Substitutions in a minibinder against HU-beta

The target is the bacterial DNA-binding protein HU-beta.

Target sequence: MNKSELIDIIASKAEISKAAAGRAVEAITSGITDALAKGDTVTLVGFGTFDVRERAARKGRNPKTGVEIDIAASKVPGFRAGKTLKEAVNK

Starting binder sequence: SEETRRIAGAILQILFAAQARFLRLQAKENGDEELEKEIKRFSQTMTEAFSTENYPKAVEAMEEFSDQ

The predicted pose of the binder on its target:
């Protein structure tokens, strides 16, 4: 299924225009990204949960020079798939 | 049903897009070149999974990346 087909399904099921469905898809992507940037958790019951996880500070090595470098602690999104989603993709 | 599986796959593509967008912002803000390399490998795995409609692999990759 491609983006256009998904937009058509959303428009039909939600009884909205294709243009509005397209904006909803972009809003979902942006909304999750913005929530994670604030440190919020996004829970889609049955589908999954996005949270913010910390990646520890670590030592790296520049492969070009061989010089040891410090890599700062950072935040990364974690995803855990929900039961309904796992069942749907495996059927 | 096949329709249900394909809808779930399309939703996964949207969720991956959100995950990747945030990861790229973090890597850029921190100058984290190792994370950029990890995101590239993760994205390649996801692209392959979506192109072959291997949605279980897509779910596994998203969770495995999260556990690193």
């Amino acid at each position: 299924m491609n983006k256009s087909e998904l937009i058509d399904i959303i428009a039909s099921k939600a009884e909205i225009s294709k243009a509005a469905a397209g904006r909803a898809v972009e809003a979902i992507t942006s909304g999750i990204t913005d929530a994670l940037a604030k440190g919020d958790t996004v829970t889609l019951v049955g589908f999954g949960t996005f949270d913010v996880r910390e990646r520890a500070a670590r030592k790296g090595r520049n492969p070009k020079t061989g010089v040891e470098i410090d890599i700062a602690a950072s935040k990364v999104p974690g995803f855990r798939a929900g039961k309904t989603l796992k069942e749907a993709v495996n059927k | 049903s096949e329709e249900t599986r394909r809808i779930a796959g399309a939703i996964l593509q949207i969720l991956f897009a959100a995950q990747a967008r945030f990861l790229r912002l973090q890597a850029k803000e921190n100058g984290d070149e190792e994370l950029e390399k990890e995101i590239k490998r993760f994205s390649q795995t996801m692209t392959e999974a979506f192109s072959t409609e291997n949605y279980p692999k897509a779910v596994e990759a998203m969770e495995e990346f999260s556990d690193q």

All structures and outcomes here are computed rather than measured, with each effect judged by comparing predicted interfaces.

1. Should Leu23Ala + Leu35Phe be a priority when choosing binders to make? Result: Yes, predicted binding rises. In binder helix 2, Leu35 only grazes the target, whereas Phe35 rests against target Arg55 and Val76. In helix 1, the smaller Ala23 gives up target Val76 but keeps Pro77, and binder Asp32 gains a salt bridge to target Arg55. The ring may cover these strands better, though neither substitution is tested alone. This mutant becomes the parent sequence.

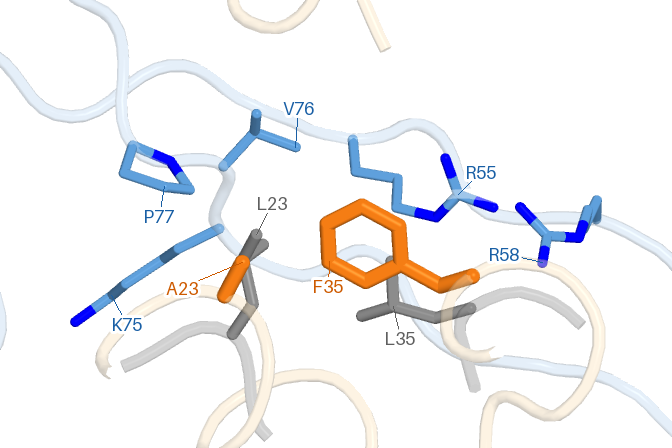
Leu23Ala + Leu35Phe beside target Arg55, Val76 and Pro77, with old side chains gray, new ones orange and target residues blue. Throughout, dashed lines are the polar contacts of just the one model drawn; the text follows the consensus of the predictions, so the two can differ.

2. Does Gln26Ser + Phe35Tyr + Tyr55Phe make the association less stable? Result: No, it is predicted to become more stable. Binder Gln26 lies against target Lys75, while Ser26 hydrogen-bonds to that residue's backbone. The aromatic swaps keep their partners: target Arg55 and Val76 for Tyr35, and target Val89 for Phe55 in helix 3. A short hydroxyl side chain plausibly suits the exposed backbone, but the credit cannot be divided. All three substitutions carry forward.

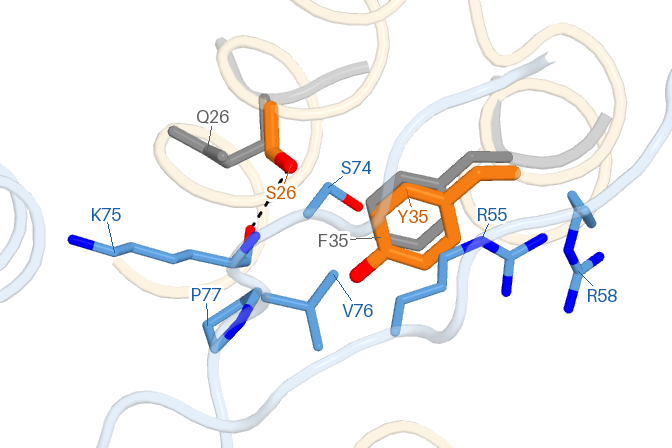
Gln26Ser + Phe35Tyr with target Arg55, Lys75 and Val76.

3. How does Glu53Asp look for binding? Result: Unremarkable, with predicted binding about the same. Glu53, in a binder loop, has no lasting contact with the target, and Asp53 only brushes target Met1. Shortening a peripheral side chain while keeping its charge appears to matter little here. The parent sequence stays.

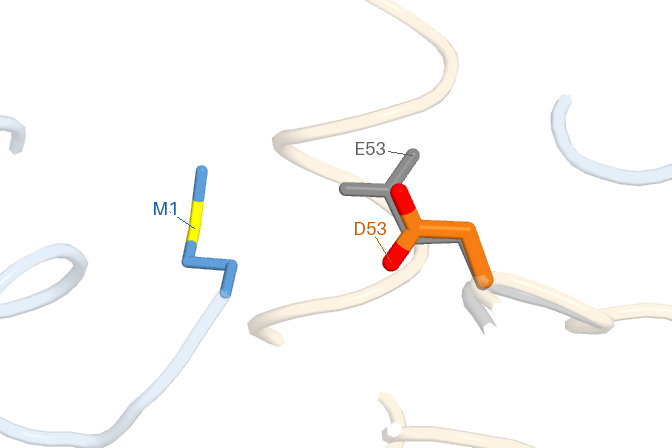
Glu53Asp near target Met1.

4. Should Ala8Gly + Gln13Tyr be avoided? Result: Not necessarily; the pair is predicted to be neutral. In helix 1, Tyr13 trades glutamine's hydrogen bond to the target Met1 backbone for packing against target Asn2, Lys3 and Leu6, while binder Phe50 picks up Met1. Position 8 skims target Leu85, Ala88 and Val89 either way. The gains may be offset by the lost bond or by glycine's poor helix propensity. Neither substitution is kept.

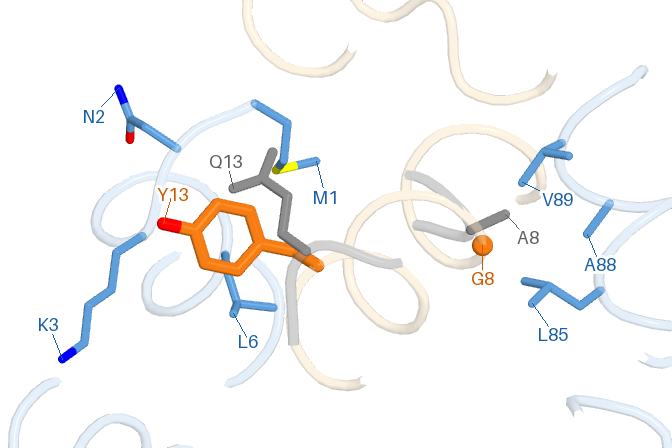
Ala8Gly + Gln13Tyr with target Met1, Asn2, Lys3, Leu6 and Ala88.

5. Does Gly31Phe + Glu38Asp + Val59Trp deserve priority? Result: No, predicted binding falls sharply. In the parent sequence, loop residue Gly31 lies near target Ile69 and Ile71, Glu38 forms a salt bridge with target Arg55, and Val59 leans on target Lys86. The mutant cannot be placed reliably, so its contacts are unknown. A strained loop, an acid too short to reach or an oversized tryptophan could each be responsible. It is discarded.

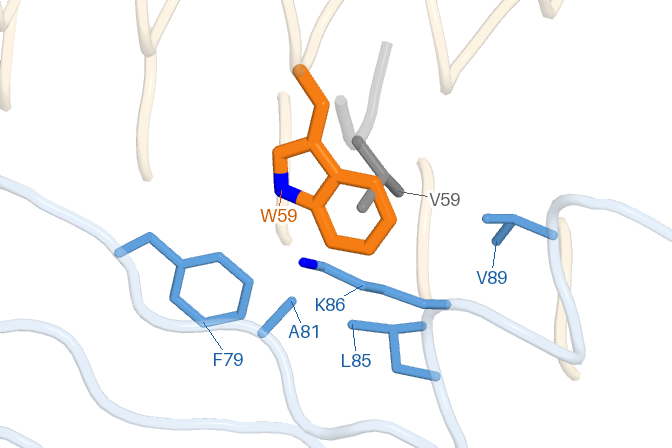
Val59Trp among target Phe79, Leu85, Lys86 and Val89.

6. Does Ser26Tyr + Asp32Val + Met62Phe destabilize the complex? Result: Yes, the modelled association is far less stable, and no dependable bound arrangement emerges. Valine cannot reproduce the salt bridge from binder Asp32 to target Arg55. Rings may also crowd the places where Ser26 meets the target Lys75 backbone and flexible Met62 meets target Phe79. The causes cannot be separated, and the parent sequence stands.

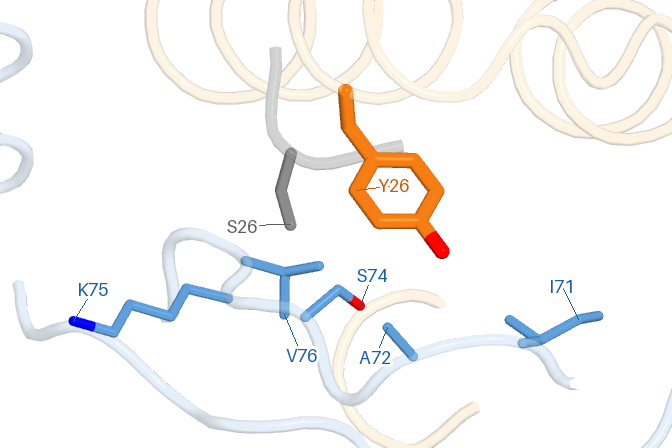
Ser26Tyr beside target Ser74, Lys75 and Val76.

7. How does Arg6Lys + Gln13Ala + Asp32Ser look for binding? Result: Poor; predicted binding deteriorates. Lys6 only grazes target Met1, against which arginine packs, and Ala13 loses the hydrogen bond to that residue's backbone. In the loop, Ser32 gives up both the salt bridge to target Arg55 and the contact with Ile71. Each substitution removes something, so the cost may be shared. None is retained.

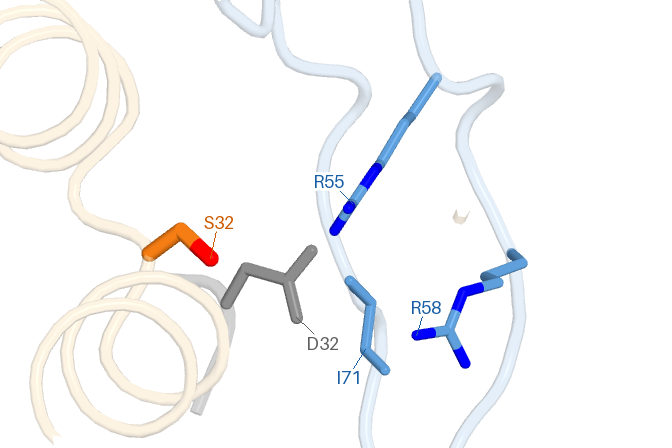
Asp32Ser with target Arg55, Arg58 and Ile71.

8. Should Gln19Tyr + Tyr35Gln + Glu63Phe be avoided? Result: Yes, predicted binding drops steeply. The mutant enlarges binder position 19 beside target Phe50 and Pro77, removes the ring lying on target Arg55 and Val76, and eliminates the helix 3 acid paired with target Lys86. With no trustworthy model of its complex, the loss cannot be assigned to any one substitution. The parent sequence is unchanged.

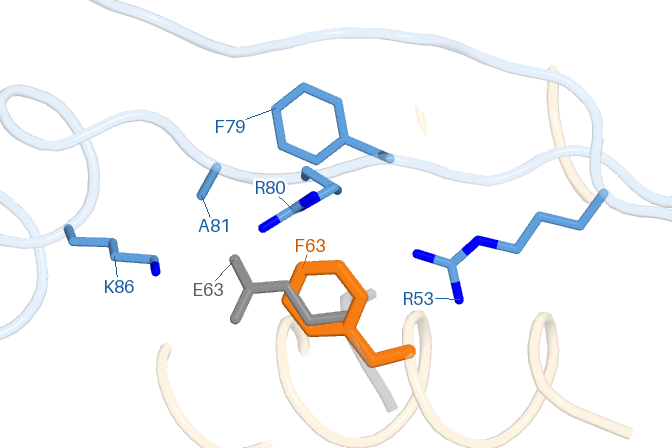
Glu63Phe beside target Phe79, Arg80, Ala81 and Lys86.

9. Is Ile7Asp + Ser66Leu + Asp67Glu worth prioritizing? Result: No, expected binding is much weaker, and the binder's placement becomes uncertain. In the parent sequence, Ile7 rests on target Lys13, Asp67 pairs with target Arg53, and Ser66 sits against target Gly78 while hydrogen-bonding to the Phe79 backbone. Leucine is bulkier than serine and has no hydroxyl, so it may fit badly, although the other substitutions could matter as much. The mutant is dropped.

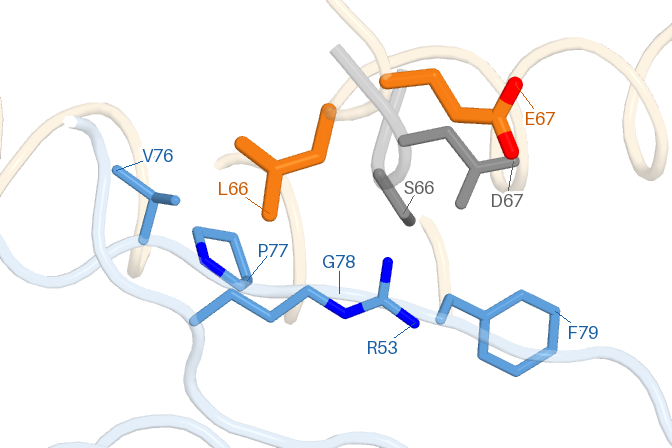
Ser66Leu + Asp67Glu with target Arg53, Gly78 and Phe79.

10. Does Glu63Tyr make the association less stable? Result: Yes, computed stability declines. Binder Tyr63 still touches target Arg80 and hydrogen-bonds to the Ala81 backbone, but it loses contact with Phe79, and the salt bridge to target Lys86 becomes a hydrogen bond. Binder Arg21 also loses its bond to target Ser30. This single substitution suggests that a negative charge suits the basic patch better than a neutral ring. Glu63 stays.

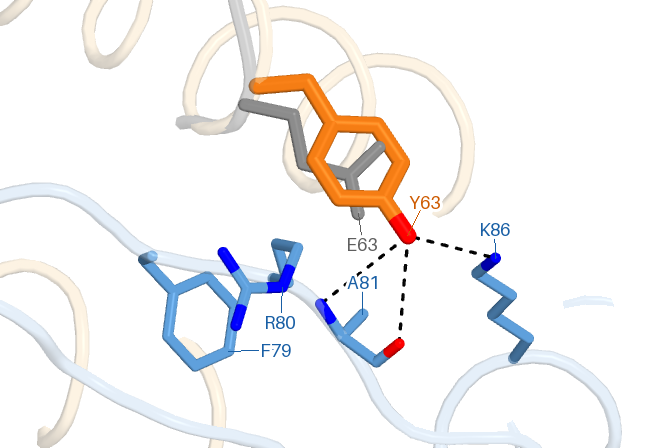
Glu63Tyr with target Phe79, Arg80, Ala81 and Lys86.

11. What is the outlook for Leu25Ser? Result: Unremarkable; modelled binding holds steady. Leu25 in helix 1 hardly reaches target Thr33, and serine makes no consistent contact. Binder Asp32 gains a salt bridge to target Arg58 without evident benefit. Position 25 seems marginal to the interface, and the parent sequence is kept.

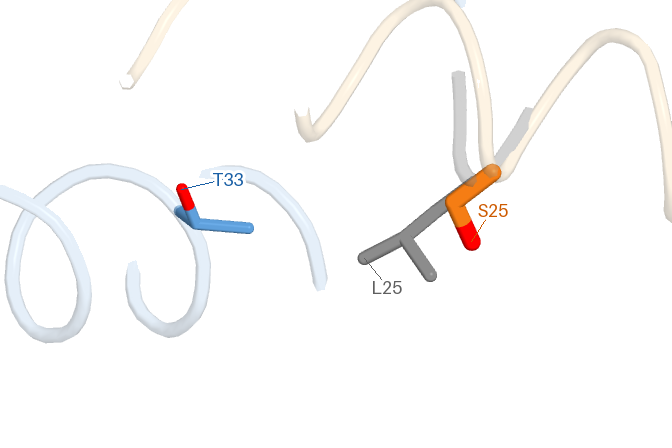
Leu25Ser near target Thr33.

12. Is Tyr35Arg one to avoid? Result: Yes, predicted binding drops. Binder Arg35 still lies along target Arg55, but it loses Val76 and brings like charges together. Binder Asp32 meanwhile switches its salt bridge from target Arg55 to Arg58. Repulsion and lost packing are the likely costs, since a neutral ring can cover both the arginine and the valine. Tyr35 remains.

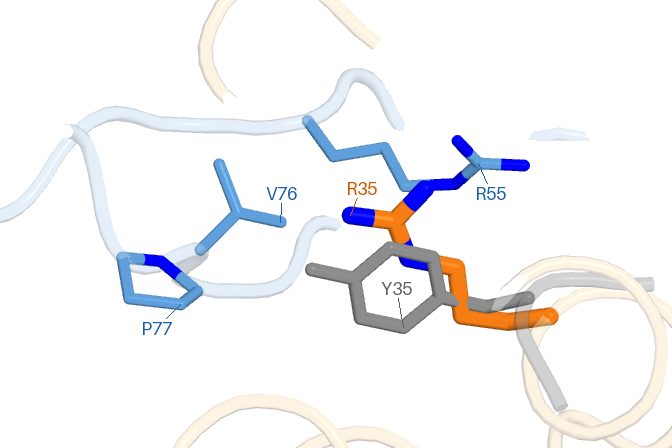
Tyr35Arg beside target Arg55, Val76 and Pro77.

13. Should binder Phe50Tyr be prioritized? Result: There is no particular reason to, as predicted binding is essentially unchanged. This helix 2 phenylalanine only brushes target Met1, and tyrosine finds no steady partner. There seems to be little contact to lose in this parent sequence, which stays as it is.

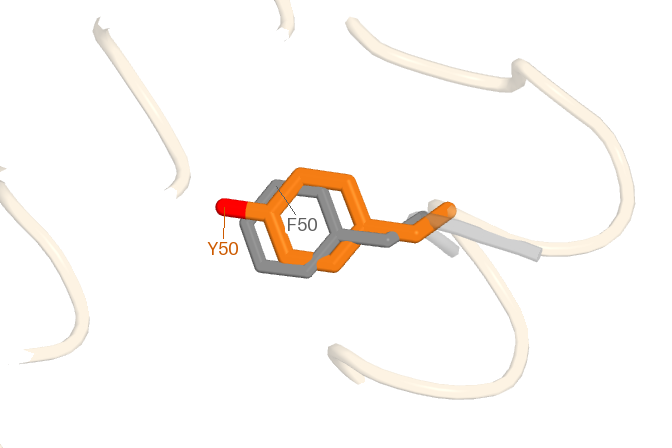
Binder Phe50Tyr, with no target residue close enough to draw.

14. Does Thr4Ile + Gln13Tyr + Glu53Asp weaken the association? Result: No, it is predicted to become more stable. Tyr13 exchanges a hydrogen bond to the target backbone for packing across target Met1, Asn2, Lys3 and Leu6. Asp53 now hydrogen-bonds to the Met1 backbone, despite lying near target Glu5, and binder Phe50 and Phe55 also close around Met1. Position 4 still only skims target Ala88. Glu53Asp is neutral alone, as is Gln13Tyr with Ala8Gly, so they may cooperate to hold the target's N-terminus, though Ile4 could contribute. All three enter the parent sequence.

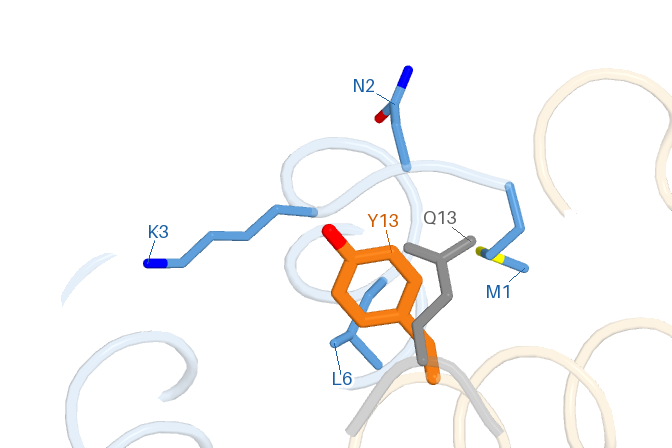
Gln13Tyr with target Met1, Asn2, Lys3 and Leu6.

15. How does Arg21Leu + Phe50Tyr + Met62Ile look for binding? Result: Very poor; predicted binding deteriorates greatly, leaving no reliable complex to inspect. Binder Arg21 forms a salt bridge with target Glu26 and a hydrogen bond with Ser30, neither of which a leucine side chain can supply. Binder Phe50 now holds target Met1, so its replacement may no longer be harmless, and branched Ile62 may fit target Phe79 less well than methionine. The mutant is set aside.

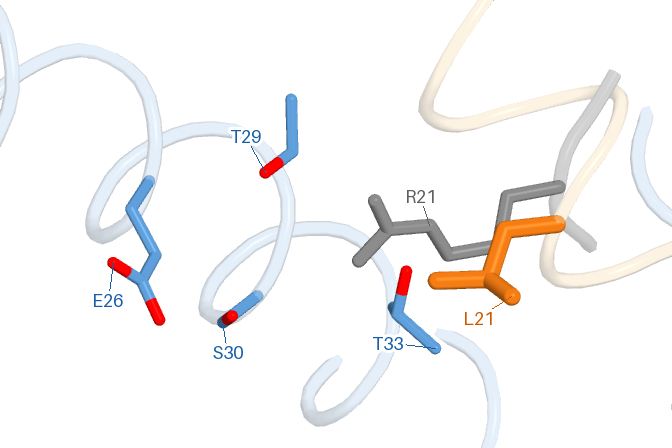
Arg21Leu facing target Glu26, Thr29, Ser30 and Thr33.

16. Should Ala18Lys + Asn30Asp + Glu63Asp be avoided? Result: Yes, computed binding falls a long way. Ala18 in helix 1 nestles against target Thr29 and Ile32, where a long, charged lysine probably lacks room. Asp63 may fall short of target Lys86, while binder Asn30 has only glancing contacts, from target Ile71 to Ser74, to lose. These remain guesses, because the mutant has no convincing placement. It is not carried forward.

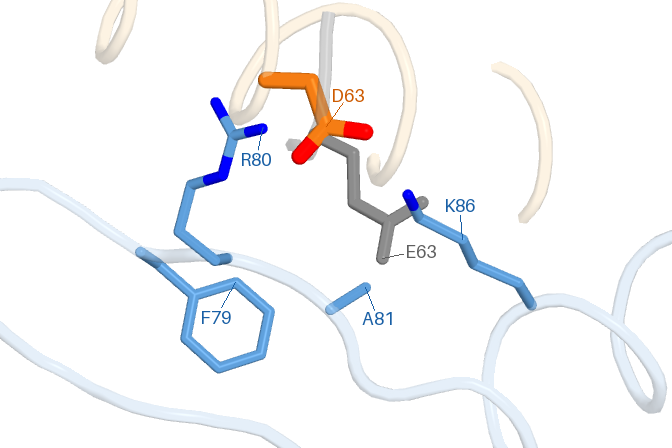
Glu63Asp near target Arg80, Ala81 and Lys86.

17. Should Gln19Tyr be a priority? Result: Yes, predicted binding rises. Gln19 in helix 1 contacts target Phe50 and Pro77. Tyrosine keeps both, extends to target Gly78 and Phe79, and hydrogen-bonds to the Pro77 backbone. A ring with a polar tip appears well matched to an aromatic surface edged by exposed backbone. The loss in mutant 8 therefore probably comes from its other substitutions or from the combination. Tyr19 joins the parent sequence.

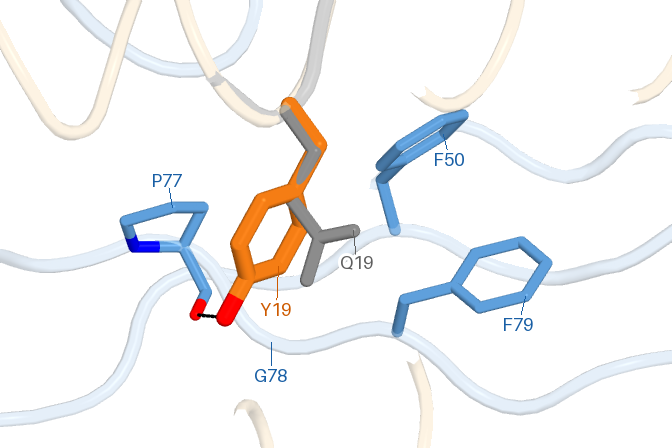
Gln19Tyr with target Phe50, Pro77, Gly78 and Phe79.

18. Does Ala8Gly + Leu25Met + Pro56Ala make the association less stable? Result: No, predicted stability is about the same. Gly8 and Ala56 loosen their predecessors' packing against target Ala88 and Val89, respectively, while Met25 settles onto target Thr33. Binder Ile4 and Val59 gain contacts with target Ala88 and Leu85. Gains and losses may cancel, and the parent sequence is retained.

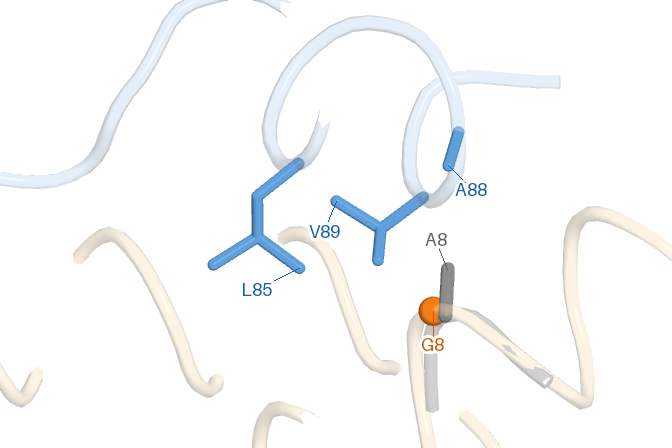
Ala8Gly beside target Leu85, Ala88 and Val89.

19. How does Glu38Ala + Ser43Val look for binding? Result: Poor; expected binding weakens. Both positions lie in helix 2. Ala38 loses the salt bridge to target Arg55, while position 43 has no steady target contact before or after. The missing charge pair is the likelier cause, though valine could also unsettle the helix. Neither substitution is adopted.

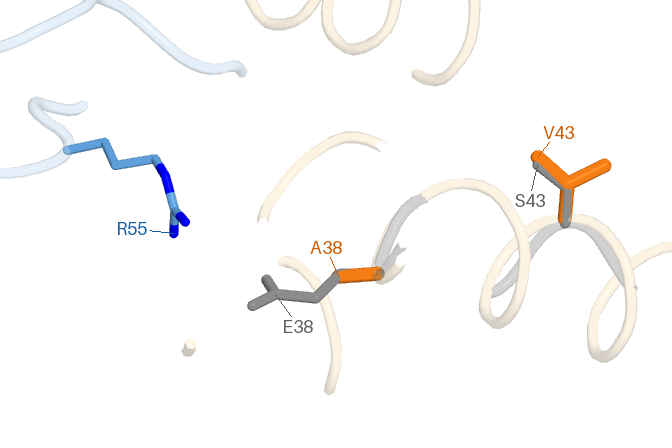
Glu38Ala + Ser43Val with target Arg55.

The best design is mutant 17, which is predicted to bind far better than the starting binder and carries Thr4Ile + Gln13Tyr + Gln19Tyr + Leu23Ala + Gln26Ser + Leu35Tyr + Glu53Asp + Tyr55Phe.

Final binder sequence: SEEIRRIAGAILYILFAAYARFARLSAKENGDEEYEKEIKRFSQTMTEAFSTDNFPKAVEAMEEFSDQ

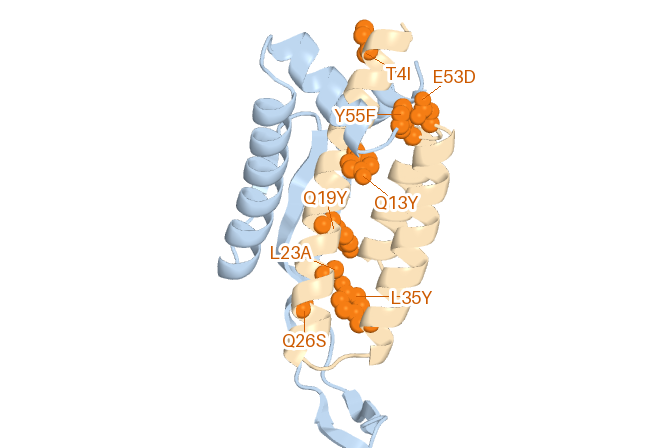
The whole final complex, with the target pale blue, the binder pale orange and side chains that differ from the start as orange spheres.

Against HU-beta, the predictions favor a hydrophobic face on binder helix 1. Ile11, Ile14, Leu15, Ala18 and Phe22 cover a surface that includes target Phe47, Ile28, Phe50, Ile32 and Leu36, although most of these binder positions are never varied. Tyrosine is favored at binder position 19, where it combines aromatic packing with a hydrogen bond to the target backbone. The better-predicted designs also have a ring at 35, small residues at 23 and 26, and Tyr13, Phe50, Asp53 and Phe55 gathered around target Met1.

Around that core, the predictions favor complementary charges: binder Asp32 and Glu38 facing target Arg55, Glu63 facing target Arg80 and Lys86, Asp67 facing target Arg53, and Arg21 facing target Glu26. Of these, only Glu63 is tested on its own. The predictions argue against removing those charges or placing a positive side chain at binder position 35. More tentatively, since the evidence comes from combined substitutions, they disfavor bulky residues at binder positions 18, 26, 59 and 66.